# Side-chain replacements in a minibinder against a barstar domain protein

The target is a barstar (barnase inhibitor) domain-containing protein from Cyanophyceae.

Target sequence: MKPEFVLNGYCTTTLEAFYSEISQVLLAGQPWGESLDDLDEVLAGNYGLLPETFRLVWCNVNVARTTLSYGETVRQLTQRLRDCHPTVLIKTAWALRSALREQGPTVYDWIVEMISKHPNVELILVESDLQSDA

Starting binder: NNNGFFRPEEQQTVMDVAASVDGDVRARLLRKLLKAAEGDERARREAARIAAEAMRDDPELLRRFQRILDRFA

The predicted pose of the binder on its target:
Amino acid sequence: MKPEFVLNGYCTTTLEAFYSEISQVLLAGQPWGESLDDLDEVLAGNYGLLPETFRLVWCNVNVARTTLSYGETVRQLTQRLRDCHPTVLIKTAWALRSALREQGPTVYDWIVEMISKHPNVELILVESDLQSDA
Amino acid sequence: NNNGFFRPEEQQTVMDVAASVDGDVRARLLRKLLKAAEGDERARREAARIAAEAMRDDPELLRRFQRILDRFA
């Protein structure tokens, strides 16, 4: 049976909460870079803590999809607008404009797309709690 | 729609403003500018107020930014 790790959608209601859930579930609570780029490294197995292949289950994903939607996306892009180098300012502003119009990818979409780049990780999206067995 | 939203000279003005204000002012101002571009007149007036305060010591940059806001009126 392939090793399985479970993320709880009720614990991933902001991007920062998602990074904390990754830290607790995949990295035994150890600190890490806490960015999508560093997540890429975690999922590639460069931390040495994960099996070569594994299942990553995101339960209560309806909650995650809702809470990591355009409100959170606007919050994240506004923070980037504050902090980014001027050379990416216009691109960041366009992304923010799209999110304000409730168009384009959300934070949820950024995460799913990042994970999907790793064929050694089988992402499984579950609309309910795995602990809610009949 | 991206090419028609900010003209090349307006993009340069936005970058110059971003370089001249702190990050918190930058984010507030540009978010209001984006809403102003969608026809939000309240956001346009607030962007004008923020810009006037933030750029009071650079009247040429302020005038350039105000021309962008006037286009969205």

All structures here were modelled, so read every binding effect as a prediction, not a measurement.

## 1. V14L, D24P and R26K

In the starting binder, V14 touched target I90, D24 formed a salt bridge with target R82, and R26 hydrogen-bonded to the target backbone at L81 and C84. The triple variant's affinity was estimated to be lower, so the start remained the current lead. No reliable pose emerged, and no single replacement could be blamed.

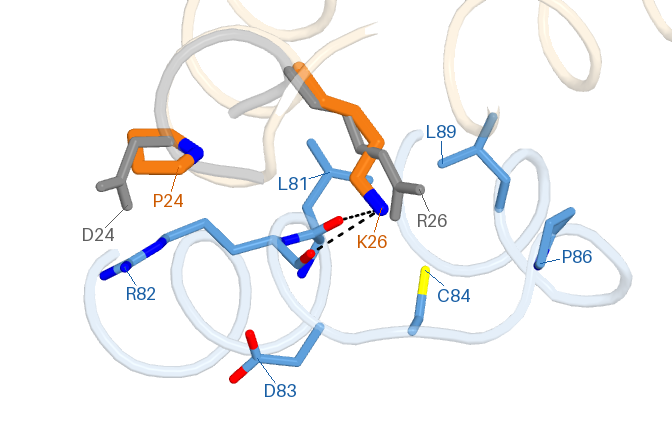
R26K and D24P near target L81, R82 and C84, with old side chains gray, new ones orange and target residues blue. Here and below, any dashes link polar atoms that lie close in one sampled model; only those that persist from model to model count as bonds in the text.

## 2. N1W, N2F and G23E

Binder N1 and N2 had no consistent target contact, and G23 only grazed target R82. Swapped into the current lead, these replacements impaired predicted binding. The binder could not be placed with confidence, leaving the cause open.

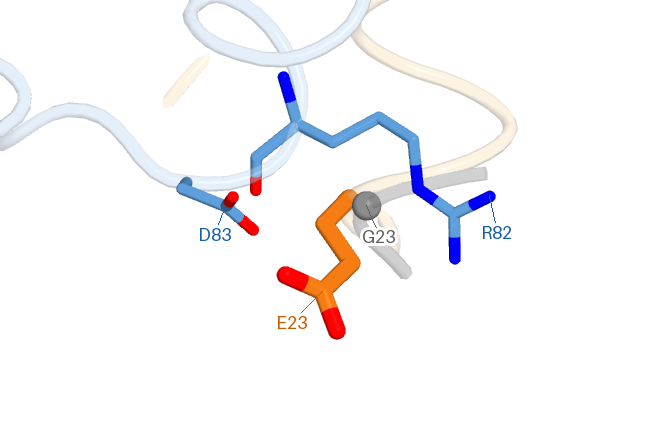
G23E beside target R82 and D83.

## 3. A18G

The binder was changed by A18G in helix 1, where alanine had rested against target L89. What followed was a large predicted enhancement, making this the current lead.

Glycine only brushed target P86 and L89, but binder F6 reached target I90, M15 reached target T87, and R26 added a hydrogen bond to the backbone of target R82. Removing the methyl group may have let the surrounding residues settle closer.

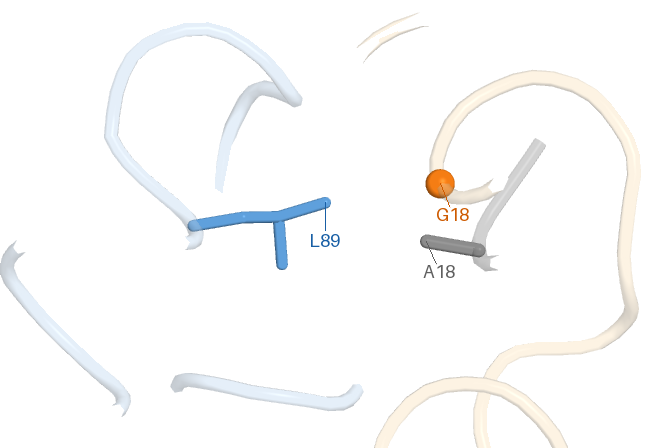
A18G beside target L89.

## 4. L34A

Binder L34, in helix 2, lay against target A93 and W94. The short version for L34A: likely better binding, and it was carried forward.

Both the new alanine and binder A37 packed against target R97, while binder F5 picked up target A93. Leucine was plausibly too bulky for this stretch of helix to sit snugly.

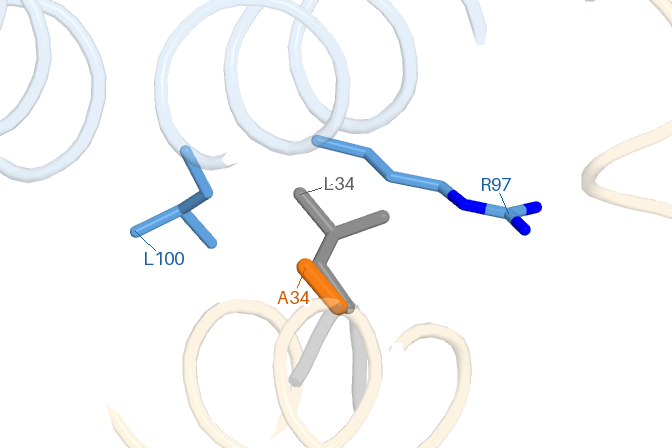
L34A near target R97 and L100, with the old binder superimposed on the new pose.

## 5. V14I

Binder V14 contacted target I90. With V14I, modelled binding dropped sharply.

Isoleucine kept that contact, but binder F5, D24 and A37 lost packing against target A93, R82 and R97, respectively. One extra carbon in a tight spot may have shifted the whole interface.

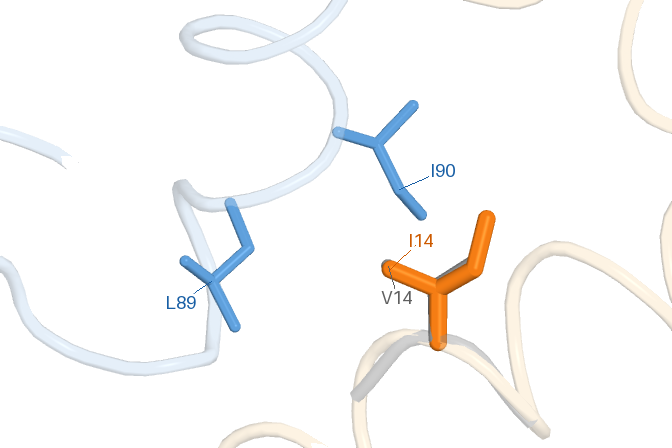
V14I beside target L89 and I90.

## 6. E38G

Binder E38, in helix 2, formed salt bridges with target R97 and R101. The E38G variant's affinity was estimated to be far lower than the current lead's.

Glycine scarcely reached target R97, and both bridges disappeared. Losing the charge pairing probably mattered, and glycine may also have loosened the helix.

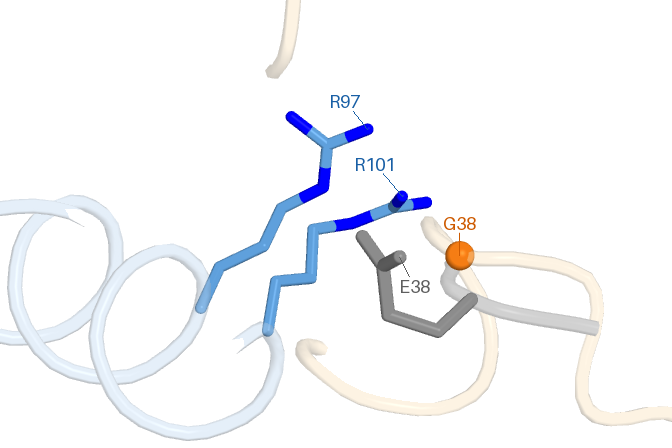
E38G facing target R97 and R101.

## 7. M15V

Binder M15, in helix 1, only skimmed target P86, T87 and I90. Swapped into the current lead, M15V left predicted binding about the same and was not kept.

Valine lightly touched target P86 and I90, and binder A19 gained contact with that proline. Such glancing contacts apparently left little to lose.

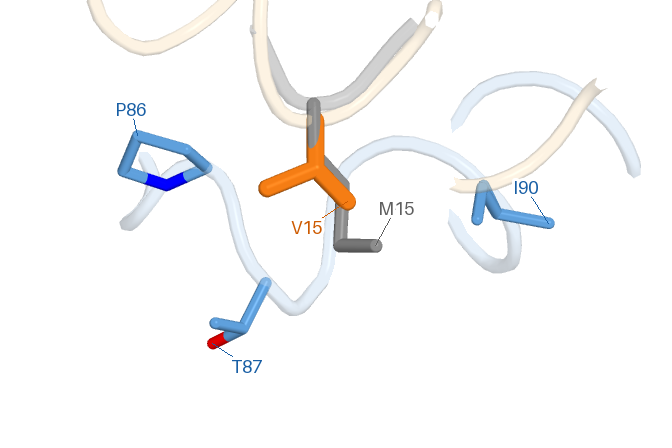
M15V near target P86, T87 and I90.

## 8. R26K, R31V and K35M

These replacements all fell in helix 2. Binder R26 had hydrogen-bonded to the target backbone at L81, R82 and C84, R31 had hydrogen-bonded to target T78, and K35 had leaned on target L100. A large predicted impairment followed.

Of those hydrogen bonds, only the one from position 26 to target C84 survived. Binder V31 still touched target T78 and L96, while M35 hardly met target L100. Lysine cannot span several carbonyls as arginine does, which offers one possible explanation among three simultaneous changes.

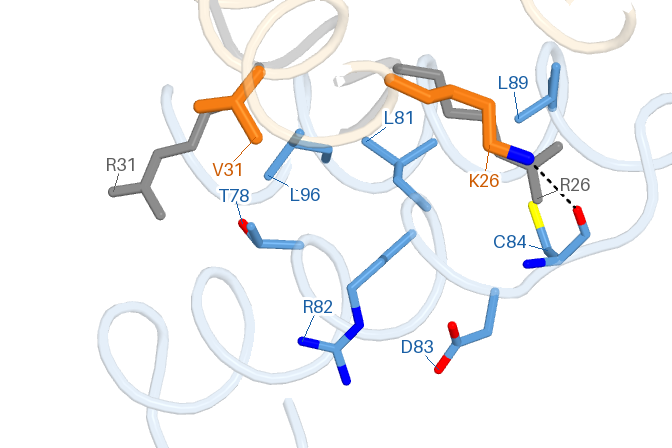
R26K and R31V near target T78, L81, R82, C84 and L96.

## 9. N2L

In the current lead, binder loop residue N2 touched target I90 and made a backbone hydrogen bond to target W94. The short version for N2L: likely much worse binding.

Leucine retained the packing but lost the hydrogen bond. Asparagine may have supported a loop shape that leucine adopts less readily.

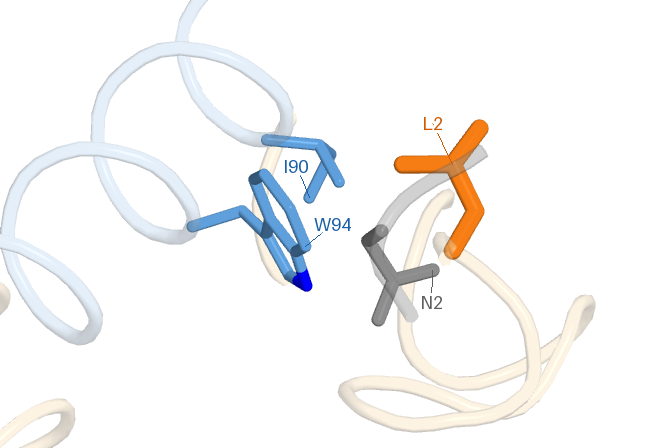
N2L beside target I90 and W94.

## 10. A19D, A37G and E38Q

Binder A19 grazed target P86, A37 contacted target R97, and E38 paired with target R97 and R101. With all three replaced, modelled binding fell steeply.

Binder D19 and G37 made only faint contacts. Q38 hydrogen-bonded to the backbone of target R97 but formed no salt bridges. As with E38G, lost negative charge was a plausible cause, though it was not isolated here.

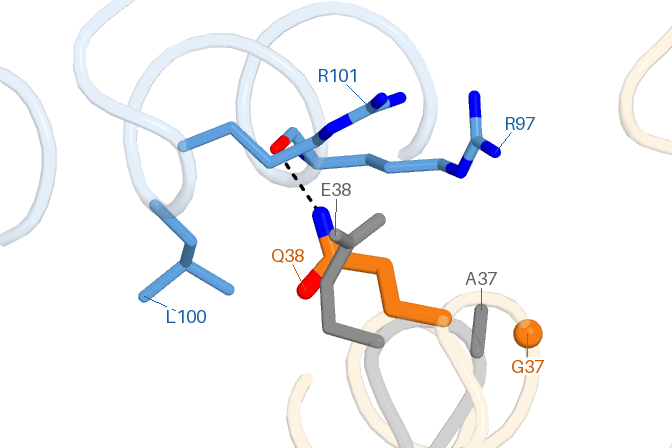
E38Q and A37G near target R97, L100 and R101.

## 11. A27L

Binder A27, in helix 2, sat against target L81 and R82. The A27L variant's affinity was estimated to be close to the current lead's, and alanine stayed.

Leucine contacted target T78 and L81. Elsewhere, binder F6 and M15 gained packing while F5 lost it, so the changes may have cancelled out.

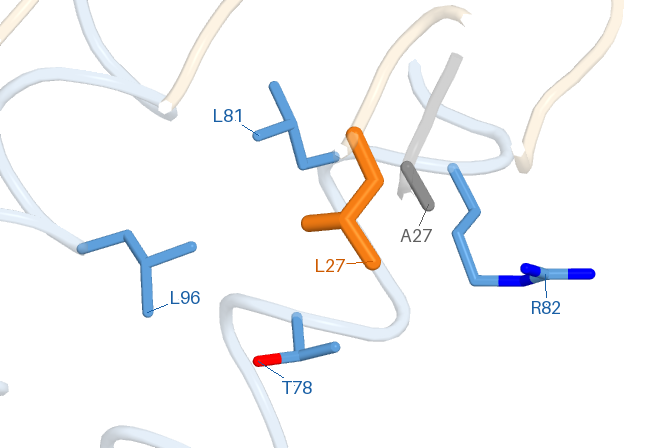
A27L among target T78, L81, R82 and L96.

## 12. F5K, A27V and K35D

Binder F5 covered target A93, W94 and R97, A27 touched target L81 and R82, and K35 touched target L100. Swapped in together, the replacements boosted predicted binding, and this design became the current lead.

Binder K5 still met target W94, V27 added target T78, and D35 formed a salt bridge with target R97. Binder F6 also reached target W94, although R31 lost its hydrogen bond to target T78. Better charge matching and fuller packing could both have contributed; no replacement earned individual credit.

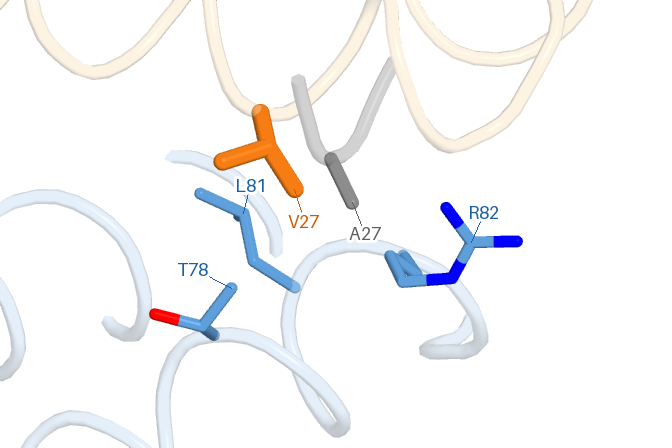
A27V beside target T78, L81 and R82.

## 13. M15Q

The binder was changed by M15Q, where methionine now rested on target P86 and T87. No net effect was predicted, and methionine stayed.

Glutamine made the same contacts, suggesting that this position did not need a hydrophobic side chain.

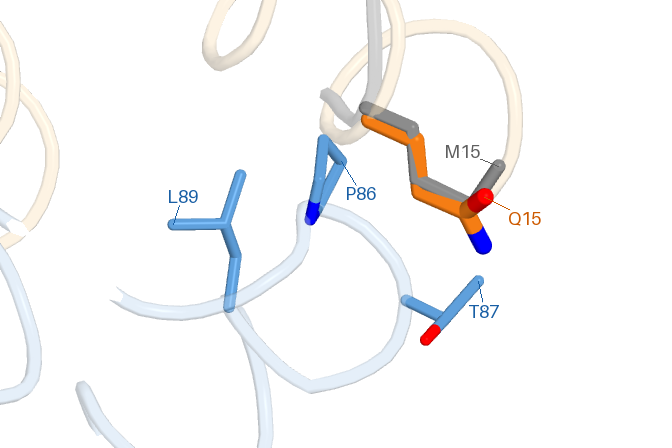
M15Q near target P86, T87 and L89.

## 14. K5M

Binder loop residue K5 lay against target W94. The short version for K5M: likely no change, so lysine remained.

Methionine touched the same ring. The aliphatic chain that both residues share probably mattered more than the charge.

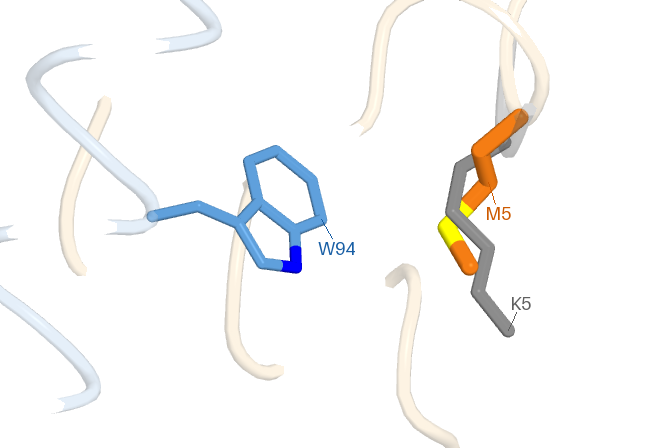
K5M beside target W94.

## 15. F6W

Binder loop residue F6 contacted target I90 and W94. With F6W, modelled binding held steady, and the current lead stood.

Tryptophan kept both partners, so the smaller aromatic ring was apparently sufficient.

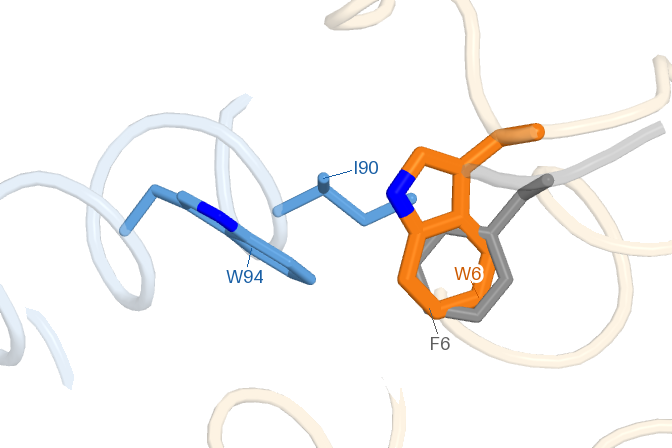
F6W against target I90 and W94.

## 16. R31E, A34E and E38K

Binder R31 touched target L96 and L100, A34 touched target W94 and R97, and E38 hydrogen-bonded to target W94 while lying against R97. This variant's affinity was estimated to be far lower than the current lead's.

There was no trustworthy pose to inspect. Crowding at binder position 34 and repulsion between K38 and the target arginines remained guesses.

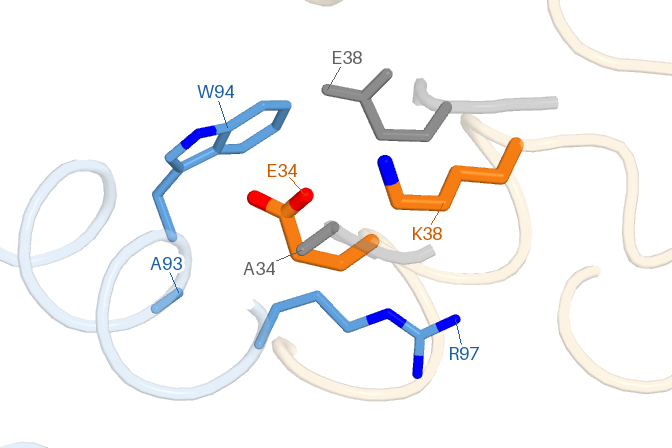
A34E and E38K near target A93, W94 and R97.

## 17. D24T

Binder D24, early in helix 2, formed a salt bridge with target R82. Swapped into the current lead, D24T did not appreciably alter predicted binding and was not retained.

Threonine only brushed the arginine. The lost bridge may have been worth little, as is common for solvent-exposed ion pairs.

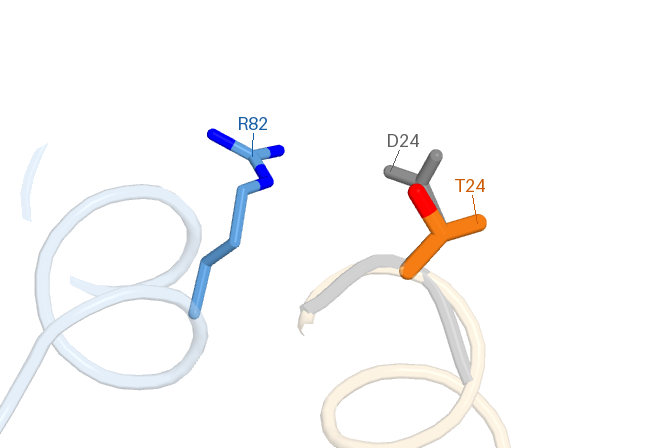
D24T beside target R82.

## 18. D35T

The binder was changed by D35T, replacing an aspartate paired with target R97. What followed was a predicted impairment.

Threonine hydrogen-bonded to and packed against that arginine, but the salt bridge vanished, and binder E38 lost its contacts with target W94 and R97. The charge pair may have helped position this end of helix 2.

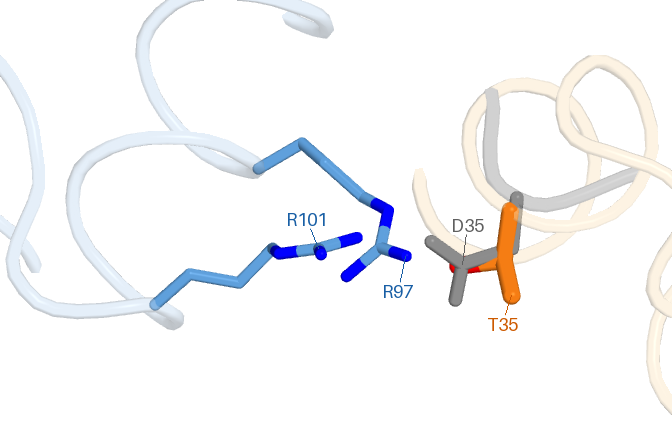
D35T near target R97 and R101.

## What this target wants

The best design carried A18G, L34A, F5K, A27V and K35D, and was predicted to bind far better than the start, with a confidently modelled interface.

Final binder: NNNGKFRPEEQQTVMDVGASVDGDVRVRLLRKLADAAEGDERARREAARIAAEAMRDDPELLRRFQRILDRFA

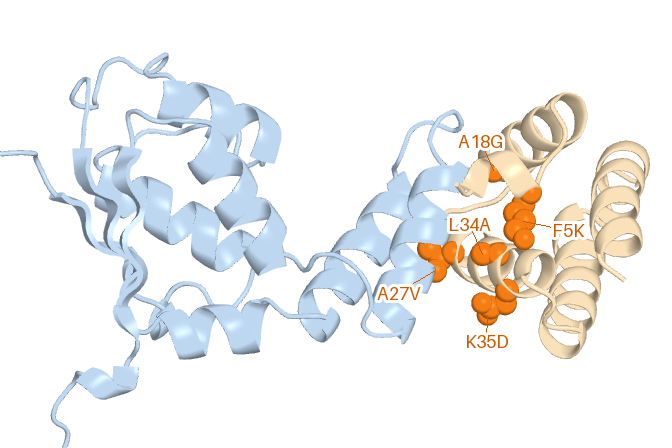
The final complex, with the target pale blue, the binder pale orange and side chains that differ from the start as orange spheres.

The predictions favored compact binder residues along the target helix running from L89 to R97: glycine at 18, alanine at 34 and valine rather than isoleucine at 14. They also favored acidic residues at binder positions 35 and 38, near target R97, and asparagine over leucine at 2.

Binder R26 held the target backbone at L81, R82 and C84 and looked worth keeping, although lysine was only tested alongside other replacements. Binder V27 and L30 packed around target L81, while an aromatic residue at 6 covered target I90 and W94. Binder positions 5, 15 and 24 tolerated the single replacements tried.

The models argued against adding bulk at binder positions 14, 18 and 34, and against removing the negative charges facing target R97.